Scientist: How does a nanobody grip a site where exposed hydrophobic side chains lie among acidic residues and arginines? That is the problem posed by this DUF4326 domain-containing protein from Mycobacterium avium complex.

The target sequence is: MPERIQRRRVKGFVMPVEAIYVGRPTIFGNPWKVKHGFEVDGPGLYFLGDGYHDADDIDTAHQFAADLYREWLEQGSNSRALACRRIDETAVDRDALDRRRRRILGQLPSLRGRDLACWCPPGLACHGDVLLELANQEVSIGGL

The starting nanobody is: EVQLVESGGGLVQAGGSLRLSCVASGIILEEHTMAWYRQPPGNERDWVATIILWFTYYADSVKGRFTVSRDNAKNTLYLQMNSLEPEDTATYYCWDKRNKIWGQGTLVTVSS

The predicted pose of the binder on its target:
Amino acid sequence: MPERIQRRRVKGFVMPVEAIYVGRPTIFGNPWKVKHGFEVDGPGLYFLGDGYHDADDIDTAHQFAADLYREWLEQGSNSRALACRRIDETAVDRDALDRRRRRILGQLPSLRGRDLACWCPPGLACHGDVLLELANQEVSIGGL
Amino acid sequence: EVQLVESGGGLVQAGGSLRLSCVASGIILEEHTMAWYRQPPGNERDWVATIILWFTYYADSVKGRFTVSRDNAKNTLYLQMNSLEPEDTATYYCWDKRNKIWGQGTLVTVSS
């Protein structure tokens, strides 16, 4: 079973040869990121200030970032984070995000059966979990 | 001025259901991260559930039994509690993360 691997910058860590790194700055990186104080920041969020999960909620912050990533890949510009009418239109480049989404979806077959590496600690949700699921499922996403 | 007013608490037998409400004024609930907490008698407040935009997240102890929802037209947050157990007995609070404001709480008592 392919799995998510934590990439670590410590002495002695070696990335497995067969693993694919899916963090930033690759196209696979999550546009929504968890910051200090367990805030989630990214397209469609910063005008609302909604990254303020700080009370015992690191798991929730990471799950929220992963859920935004999944919705974006599944719904594109119809995702609720990007369709929110309160978003400053000049602060979010929806066309660039949609082009990147399409590239990710087109590359899902190359991820099938491969371990995926990101920085997120084990036990926390990550966009790598979303990619693992989507790349190894039997059914198409978004009518692909 | 931001105010949160909880209601809907009461006495219920184990296995029963209750729906709690949190009516907000001074904010638009949809734009805020909101949470439910509960304080069992003699204990500290415990996290129950959070709603961020349209995503909901739950403590393990309530998953599958409790559901958070929001009625934007009424600016009201709900907590639907099903399959209640005596250990769910607590004062329930809604919490606005952005303003760090609690409501006054509503007492839920679950009898065996």
């Amino acid at each position: 079973m392919p799995e998510r691997i934590q990439r670590r910058r410590v002495k002695g860590f070696v990335m497995p040869v067969e693993a694919i790194y899916v963090g930033r700055p690759t196209i696979f990186g999550n546009p929504w990121k968890v910051k200090h104080g367990f805030e989630v920041d990214g397209p469609g969020l910063y005008f609302l200030g909604d990254g303020y999960h700080d009370a015992d909620d690191i798991d929730t912050a990471h799950q929220f970032a992963a859920d935004l990533y999944r919705e974006w890949l599944e719904q594109g510009s119809n995702s609720r984070a990007l369709a929110c009418r309160r978003i400053d239109e000049t602060a979010v480049d929806r066309d660039a995000l949609d082009r990147r989404r399409r590239r990710i979806l087109g590359q899902l077959p190359s991820l099938r059966g491969r371990d995926l590496a990101c920085w997120c600690p084990p036990g926390l949700a990550c966009h790598g979990d979303v990619l693992l699921e989507l790349a190894n499922q039997e059914v198409s996403i978004g009518g692909l | 001025e931001v105010q949160l007013v909880e209601s809907g608490g009461g006495l219920v037998q184990a296995g029963g259901s209750l729906r709690l409400s949190c009516v907000a004024s001074g904010i638009i609930l949809e734009e805020h991260t909101m949470a439910w907490y509960r304080q069992p008698p003699g204990n500290e407040r415990d996290w129950v559930a959070t709603i961020i935009l349209w995503f909901t997240y739950y403590a393990d102890s309530v998953k599958g039994r409790f559901t958070v929802s929001r009625d934007n037209a009424k600016n009201t947050l709900y907590l639907q509690m099903n399959s209640l157990e005596p250990e769910d007995t607590a004062t329930y609070y809604c919490w606005d993360k952005r303003n760090k404001i609690w409501g006054q709480g509503t007492l839920v008592t679950v009898s065996s």

Colleague: All the structures and binding effects we discuss are computed predictions, not measurements. Numbering runs sequentially along each chain, without an antibody scheme. Each variant is compared with its parent, the best design so far.

Scientist: After T33I/L53V, how well does the nanobody bind?

Colleague: Far less well, the prediction says. In the parent, Thr33 in CDR1 rests against target His53, and Leu53 in CDR2 against target Phe64. One mutation removes a hydroxyl and adds bulk, while the other shortens a hydrophobic side chain. Either could spoil the fit, but the variant cannot be placed reliably.

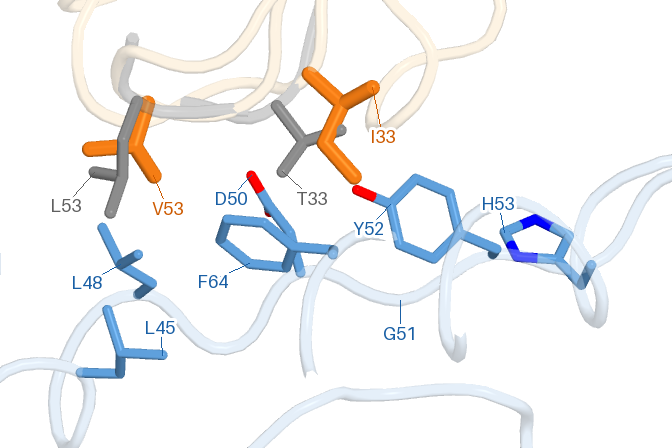
T33I/L53V is shown near target His53 and Phe64, with old side chains gray, new ones orange and target residues blue. Dashes in these pictures mark polar contacts in a single prediction; a bond that most other predictions lack is treated as absent in the text.

Scientist: Rank E31Y/I52Y against the parent. Which binds more strongly?

Colleague: The parent, by a large predicted margin. Its Glu31 in CDR1 touches target Leu48 and forms a salt bridge with Arg86, while its Ile52 in CDR2 meets target His53 and Phe64. The tyrosines remove that charge and may crowd the packing, though their placement is uncertain.

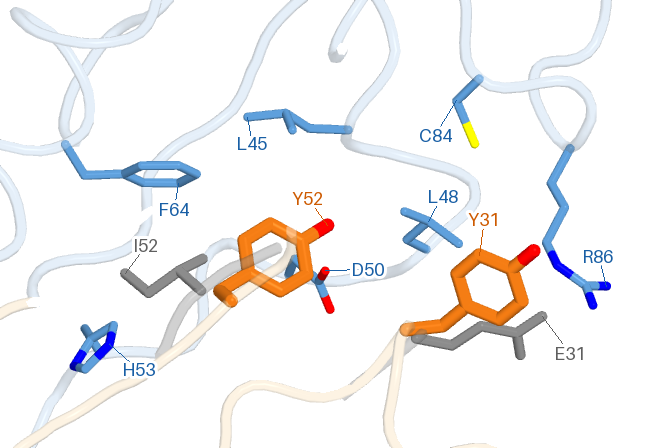
E31Y/I52Y is laid onto the parent's pose near target Leu48, His53, Phe64 and Arg86.

Scientist: With I28T/E31Y/F55A, is binding tightened or loosened?

Colleague: Loosened, as modelled, with no dependable structure. The parent's Ile28 in CDR1 only grazes target Arg86, but its Phe55 in CDR2 covers target Phe64, Asp67, Leu68 and Glu71. Alanine would leave much of that helix surface uncovered, and the binder again loses Glu31's charge.

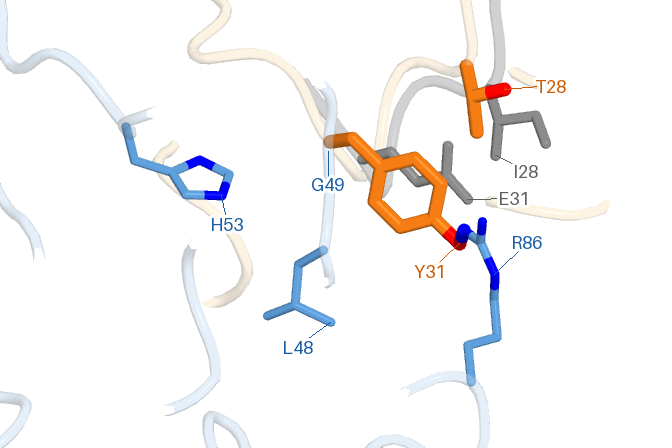
I28T and E31Y are shown near target Leu48 and Arg86.

Scientist: How does H32Y/L53M/Y57N fare?

Colleague: It is expected to bind less well. Binder His32 has no stable contact, and Leu53 touches target Phe64. Binder Tyr57, in CDR2, lies across target Thr60, Gln63 and Phe64 and hydrogen-bonds to Asp67. Asparagine probably cannot span that surface, although the new contacts are unresolved.

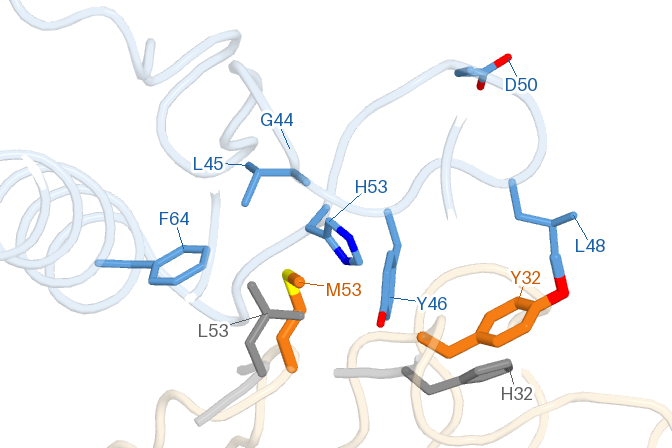
H32Y and L53M are shown near target Leu48, His53 and Phe64.

Scientist: Which ranks higher, T33F/I52Y/W54Y or the parent?

Colleague: The parent is predicted to be far stronger. Its Trp54 in CDR2 contacts target Glu71, Arg80 and Ala81, with a hydrogen bond to the glutamate. Tyrosine offers a smaller ring there, while the other mutations put two large rings where smaller residues meet target His53. Without a trustworthy pose, crowding remains a guess.

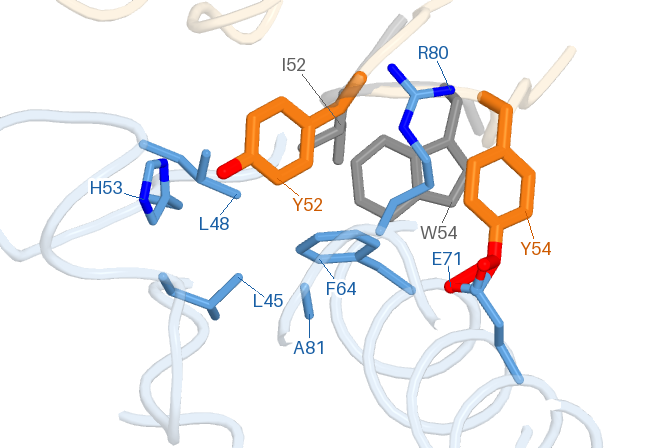
I52Y and W54Y are shown near target His53, Phe64, Glu71 and Arg80.

Scientist: Does I28L/E31Q/F55E tighten or loosen binding?

Colleague: It loosens predicted binding. Leucine is a mild change at a marginal contact, but glutamine cannot keep the salt bridge to target Arg86. F55E swaps a ring for an acid near target Asp67 and Glu71, so repulsion is plausible, though no clear pose emerges.

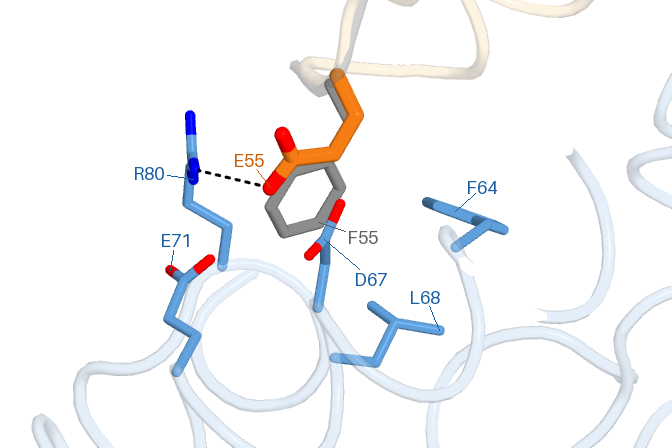
F55E is shown near target Phe64, Asp67, Leu68 and Glu71.

Scientist: How well does E31Y/W54F/Y57F bind?

Colleague: Much less well, by the computation. Phenylalanines keep both CDR2 positions aromatic but cannot donate the hydrogen bonds to target Glu71 and Asp67. Those bonds may matter, but the binder also gives up Glu31's salt bridge, and its new arrangement is uncertain.

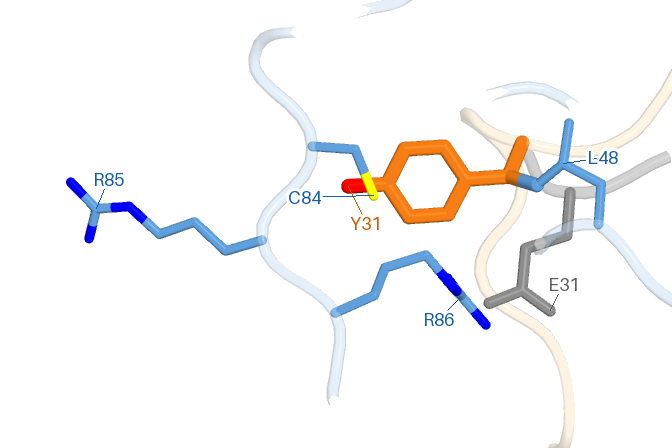
E31Y is shown near target Leu48, Arg85 and Arg86.

Scientist: How does I28T/E31D/T33S rank against the parent?

Colleague: The variant is predicted to be stronger and becomes the parent. Binder Thr28 makes no lasting contact, and Asp31 keeps the bridge to target Arg86 while losing the packing on Leu48. Binder Ser33 trades packing on target His53 for a hydrogen bond to the Asp54 backbone. The binder's framework residues Tyr37 and Trp47 also reach target Asp56. Smaller CDR1 side chains may let the nanobody settle differently, but no single mutation can take the credit.

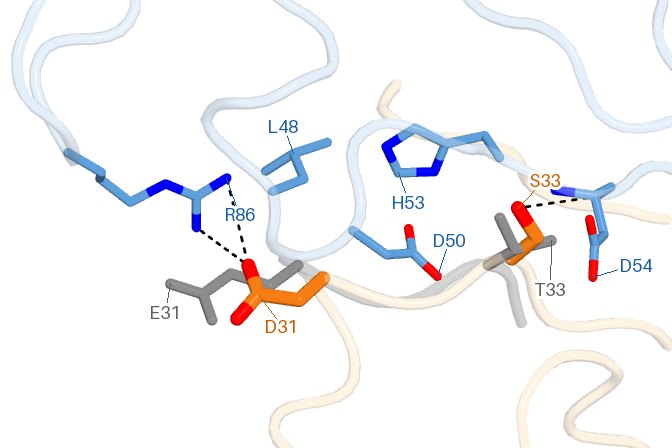
E31D and T33S are shown near target His53, Asp54 and Arg86.

Scientist: With L29I/F55K, is the grip tighter or looser?

Colleague: Much looser, in the prediction. Binder position 29 has no steady contact either way. Its Lys55 still touches target Phe64 and Asp67 and gains a salt bridge to the latter, while contact with target Leu68 passes to binder Trp54. The bridge may not repay the cost of drawing a charge out of water onto a partly hydrophobic surface.

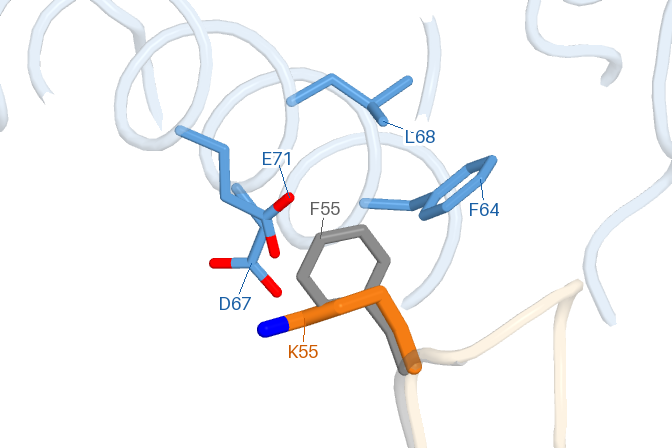
F55K is shown near target Phe64, Asp67 and Leu68.

Scientist: What is binding like after S33R/F55I/Y57W?

Colleague: It is computed to be far weaker, with no reliable placement. The binder loses the hydroxyls that bond to target Asp54 and Asp67, and gains bulk at both positions. Isoleucine, branched close to the backbone, may also fit the target helix less well than phenylalanine.

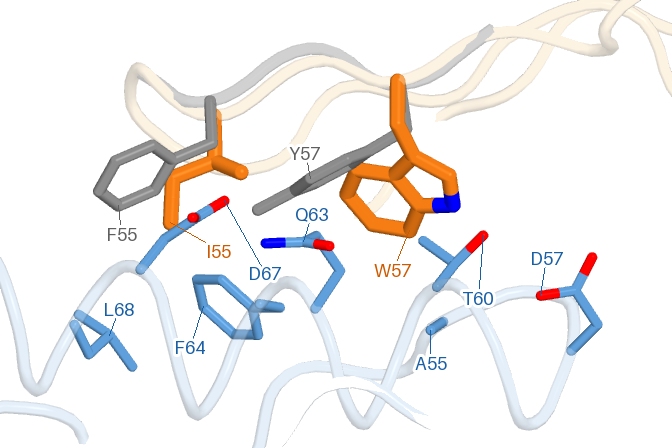
F55I and Y57W are laid onto the parent's pose near target Thr60, Phe64 and Asp67.

Scientist: Which is stronger, D31K/T50D/I52V or the parent?

Colleague: The parent, as modelled. Binder Lys31 touches target Leu48 but loses the Arg86 bridge. In CDR2, Thr50's hydrogen bond to target Asp56 gives way to an acid close to target Asp57, which probably repels it. Binder Val52 keeps target Phe64 but loses His53 and Ala55, and the framework packing on target Asp56 disappears.

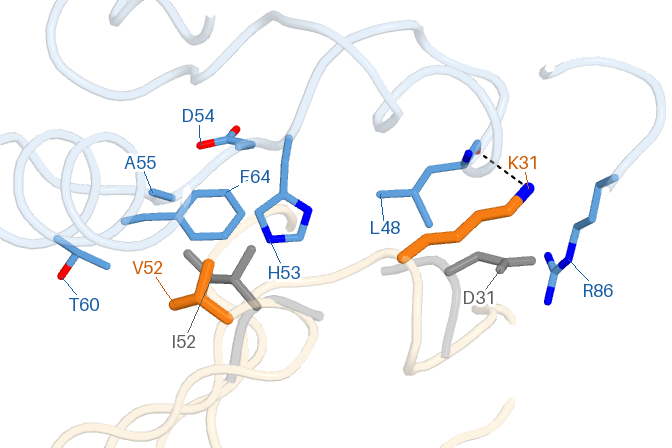
D31K and I52V are shown near target Leu48, His53, Phe64 and Arg86.

Scientist: Is binding tightened or loosened by I52V/F55L?

Colleague: Tightened, the prediction suggests, so both carry forward. Binder Val52 keeps target His53 and Phe64 and exchanges Ala55 for Leu48. Binder Leu55 holds target Phe64 and Asp67 but releases Leu68. Elsewhere, the binder's Glu30 bridges to target Arg85, its Trp47 reaches target Thr60, and its Lys97 bonds to the target Asp54 backbone. Its Ser33 loses that bond, and its Tyr37 and Leu53 lose some packing. Trimming both side chains while keeping them hydrophobic may allow better seating overall.

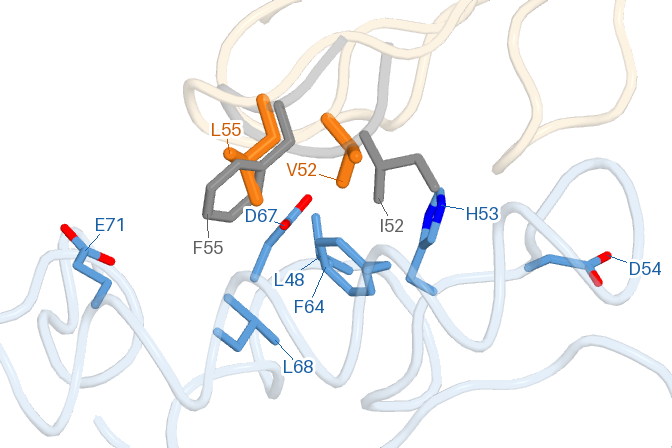
I52V/F55L is shown near target Leu48, His53, Phe64 and Asp67.

Scientist: After D31E/R98P, how well does it bind?

Colleague: Better than before, by prediction, making this the new parent. Binder Asp31 is by now only brushing the target, whereas Glu31 makes a backbone-to-backbone hydrogen bond with target Gly49. In CDR3, Pro98 keeps arginine's packing on that glycine and loses its bond to the target Phe47 backbone, but removes a positive charge near target Arg86. That relief and the new bond may outweigh the losses, which include binder Val52's contact with target Leu48 and binder Lys100's bridge to target Asp54.

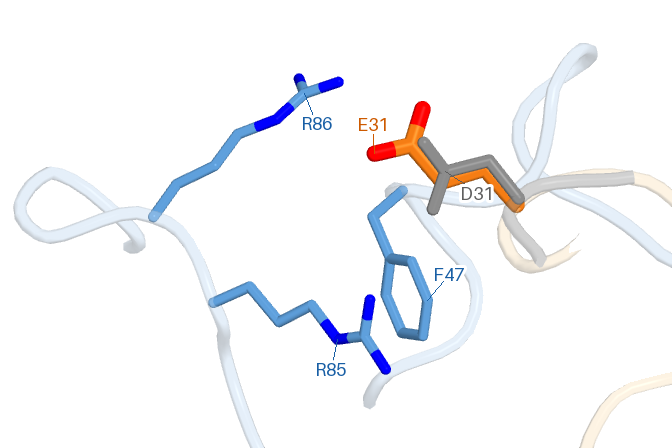
D31E is shown near target Phe47, Arg85 and Arg86.

Scientist: Where does Y57D/K97V rank against that parent?

Colleague: Far below it in predicted binding. An acid replaces the binder tyrosine that covers the target helix and bonds to its Asp67. Valine in CDR3 cannot reproduce Lys97's bond to the target Asp54 backbone or its bridge to Asp56. The pose is uncertain, but both changes make the binder more negative opposite an acidic surface.

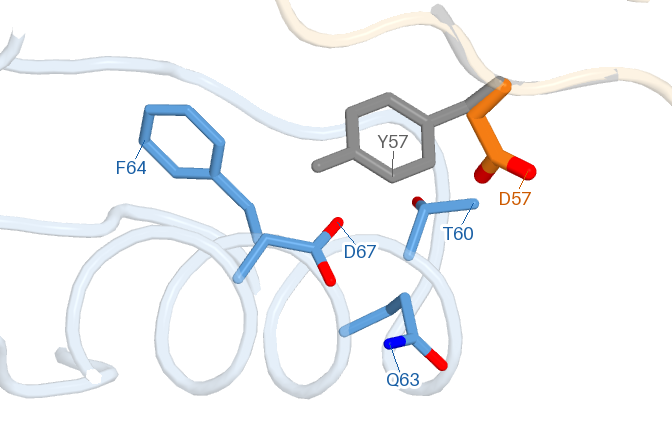
Y57D is laid onto the parent's pose near target Thr60, Gln63, Phe64 and Asp67.

Scientist: Does V52I/P98I tighten the hold or loosen it?

Colleague: It is expected to loosen it greatly. The parent's Val52 meets target His53 and Phe64, and its Pro98 meets target Gly49. Earlier parents accommodate Ile52, so losing proline's rigidity is a suspect. With no credible structure for the variant, the contacts cannot explain the size of the drop.

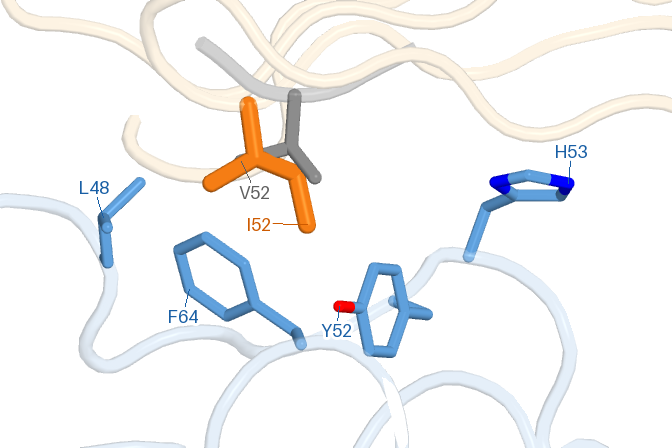
V52I is shown near target Leu48, His53 and Phe64.

Scientist: How well does the nanobody bind with E31S/T50R?

Colleague: Far less well, as computed, and without a settled pose. Serine could in principle keep the backbone bond to target Gly49. Arginine might seem suited to target Asp56, but it is much longer than the threonine bonding there and may not fit.

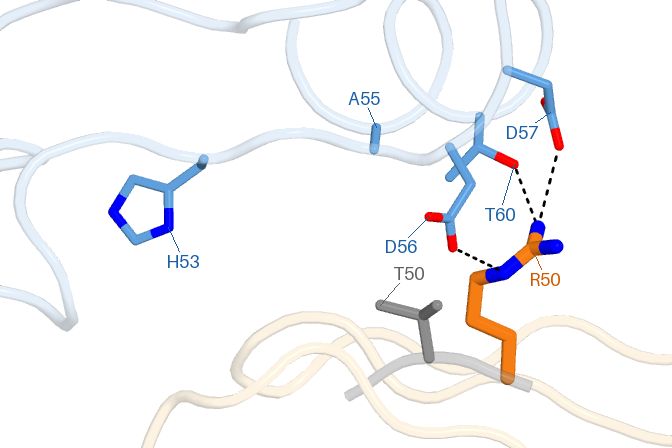
T50R is shown near target Asp56, Asp57 and Thr60.

Scientist: Between H32Q/W54E and the parent, which binds more strongly?

Colleague: The prediction favors the parent. Binder position 32 only skims the target in either form. Binder Trp54 covers target Leu68, Glu71, Arg80 and Ala81, whereas Glu54 retains just the arginine. The binder's Glu31 swaps its backbone bond for a bridge to target Arg85, its Leu53 gains target Arg80 and Ala81, and its Leu55 loses target Asp67. The gains apparently fail to replace the broad ring.

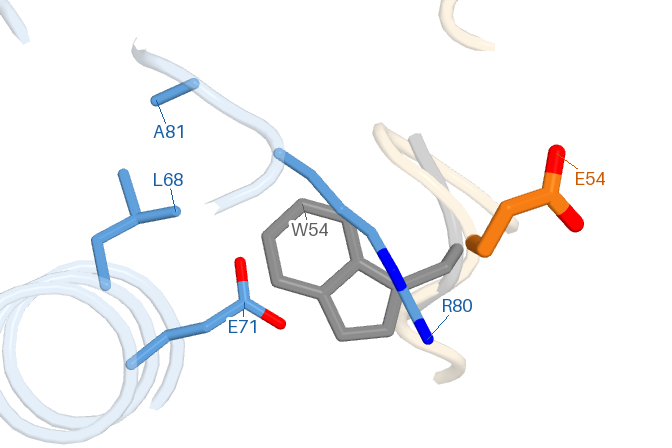
W54E is shown near target Leu68, Glu71, Arg80 and Ala81.

Scientist: With A35L/T50D, is binding tightened or loosened?

Colleague: Greatly loosened, in the model. Binder Ala35 lies at the edge of contact with target Asp56, to which binder Thr50 hydrogen-bonds. Leucine may crowd that acid and aspartate may repel it, though the variant's geometry is unresolved.

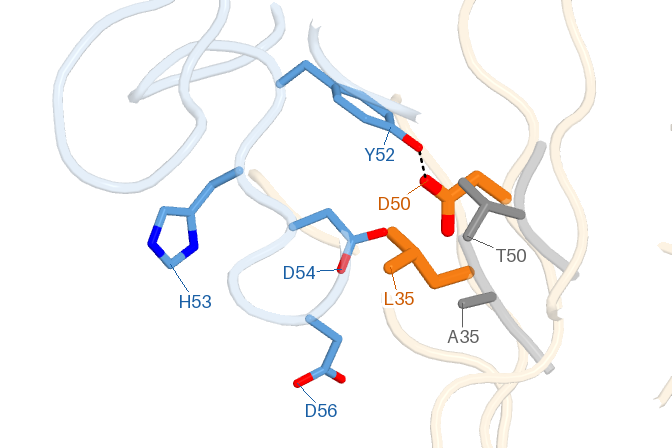
A35L/T50D is shown near target His53, Asp54 and Asp56.

Scientist: Which design is best overall?

Colleague: The one carrying I28T/T33S/I52V/F55L/R98P, with position 31 back at glutamate. It is predicted to bind far better than the start, with moderate confidence in its interface.

Its sequence is: EVQLVESGGGLVQAGGSLRLSCVASGITLEEHSMAWYRQPPGNERDWVATIVLWLTYYADSVKGRFTVSRDNAKNTLYLQMNSLEPEDTATYYCWDKPNKIWGQGTLVTVSS

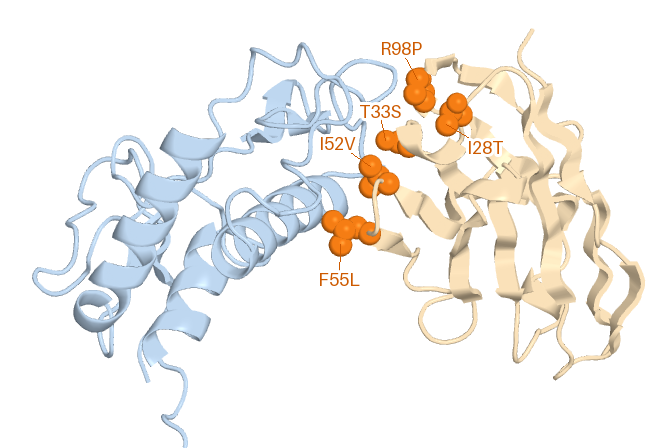
The final complex is shown with the target pale blue, the binder pale orange and side chains that differ from the start as orange spheres.

Scientist: So what does this target want from a binder?

Colleague: The predictions favor a hydrophobic CDR2 around target Phe64, with aliphatic Val52, Leu53 and Leu55 on the binder. Beside them, they favor Trp54's broad ring and Tyr57, whose hydroxyl reaches target Asp67. The target's loop from His53 to Asp56 is met by hydrogen bonds from binder Ser33, Trp47 and Thr50, and by Lys97's positive charge. Binder Glu30 pairs with target Arg85, while binder Pro98 and the Glu31 backbone meet target Gly49.

They disfavor acids at binder positions 50, 54 and 57, either charge at 55, and bulky replacements at 33, 50 and 52. Because every variant combines mutations, each of these single-position preferences remains an inference.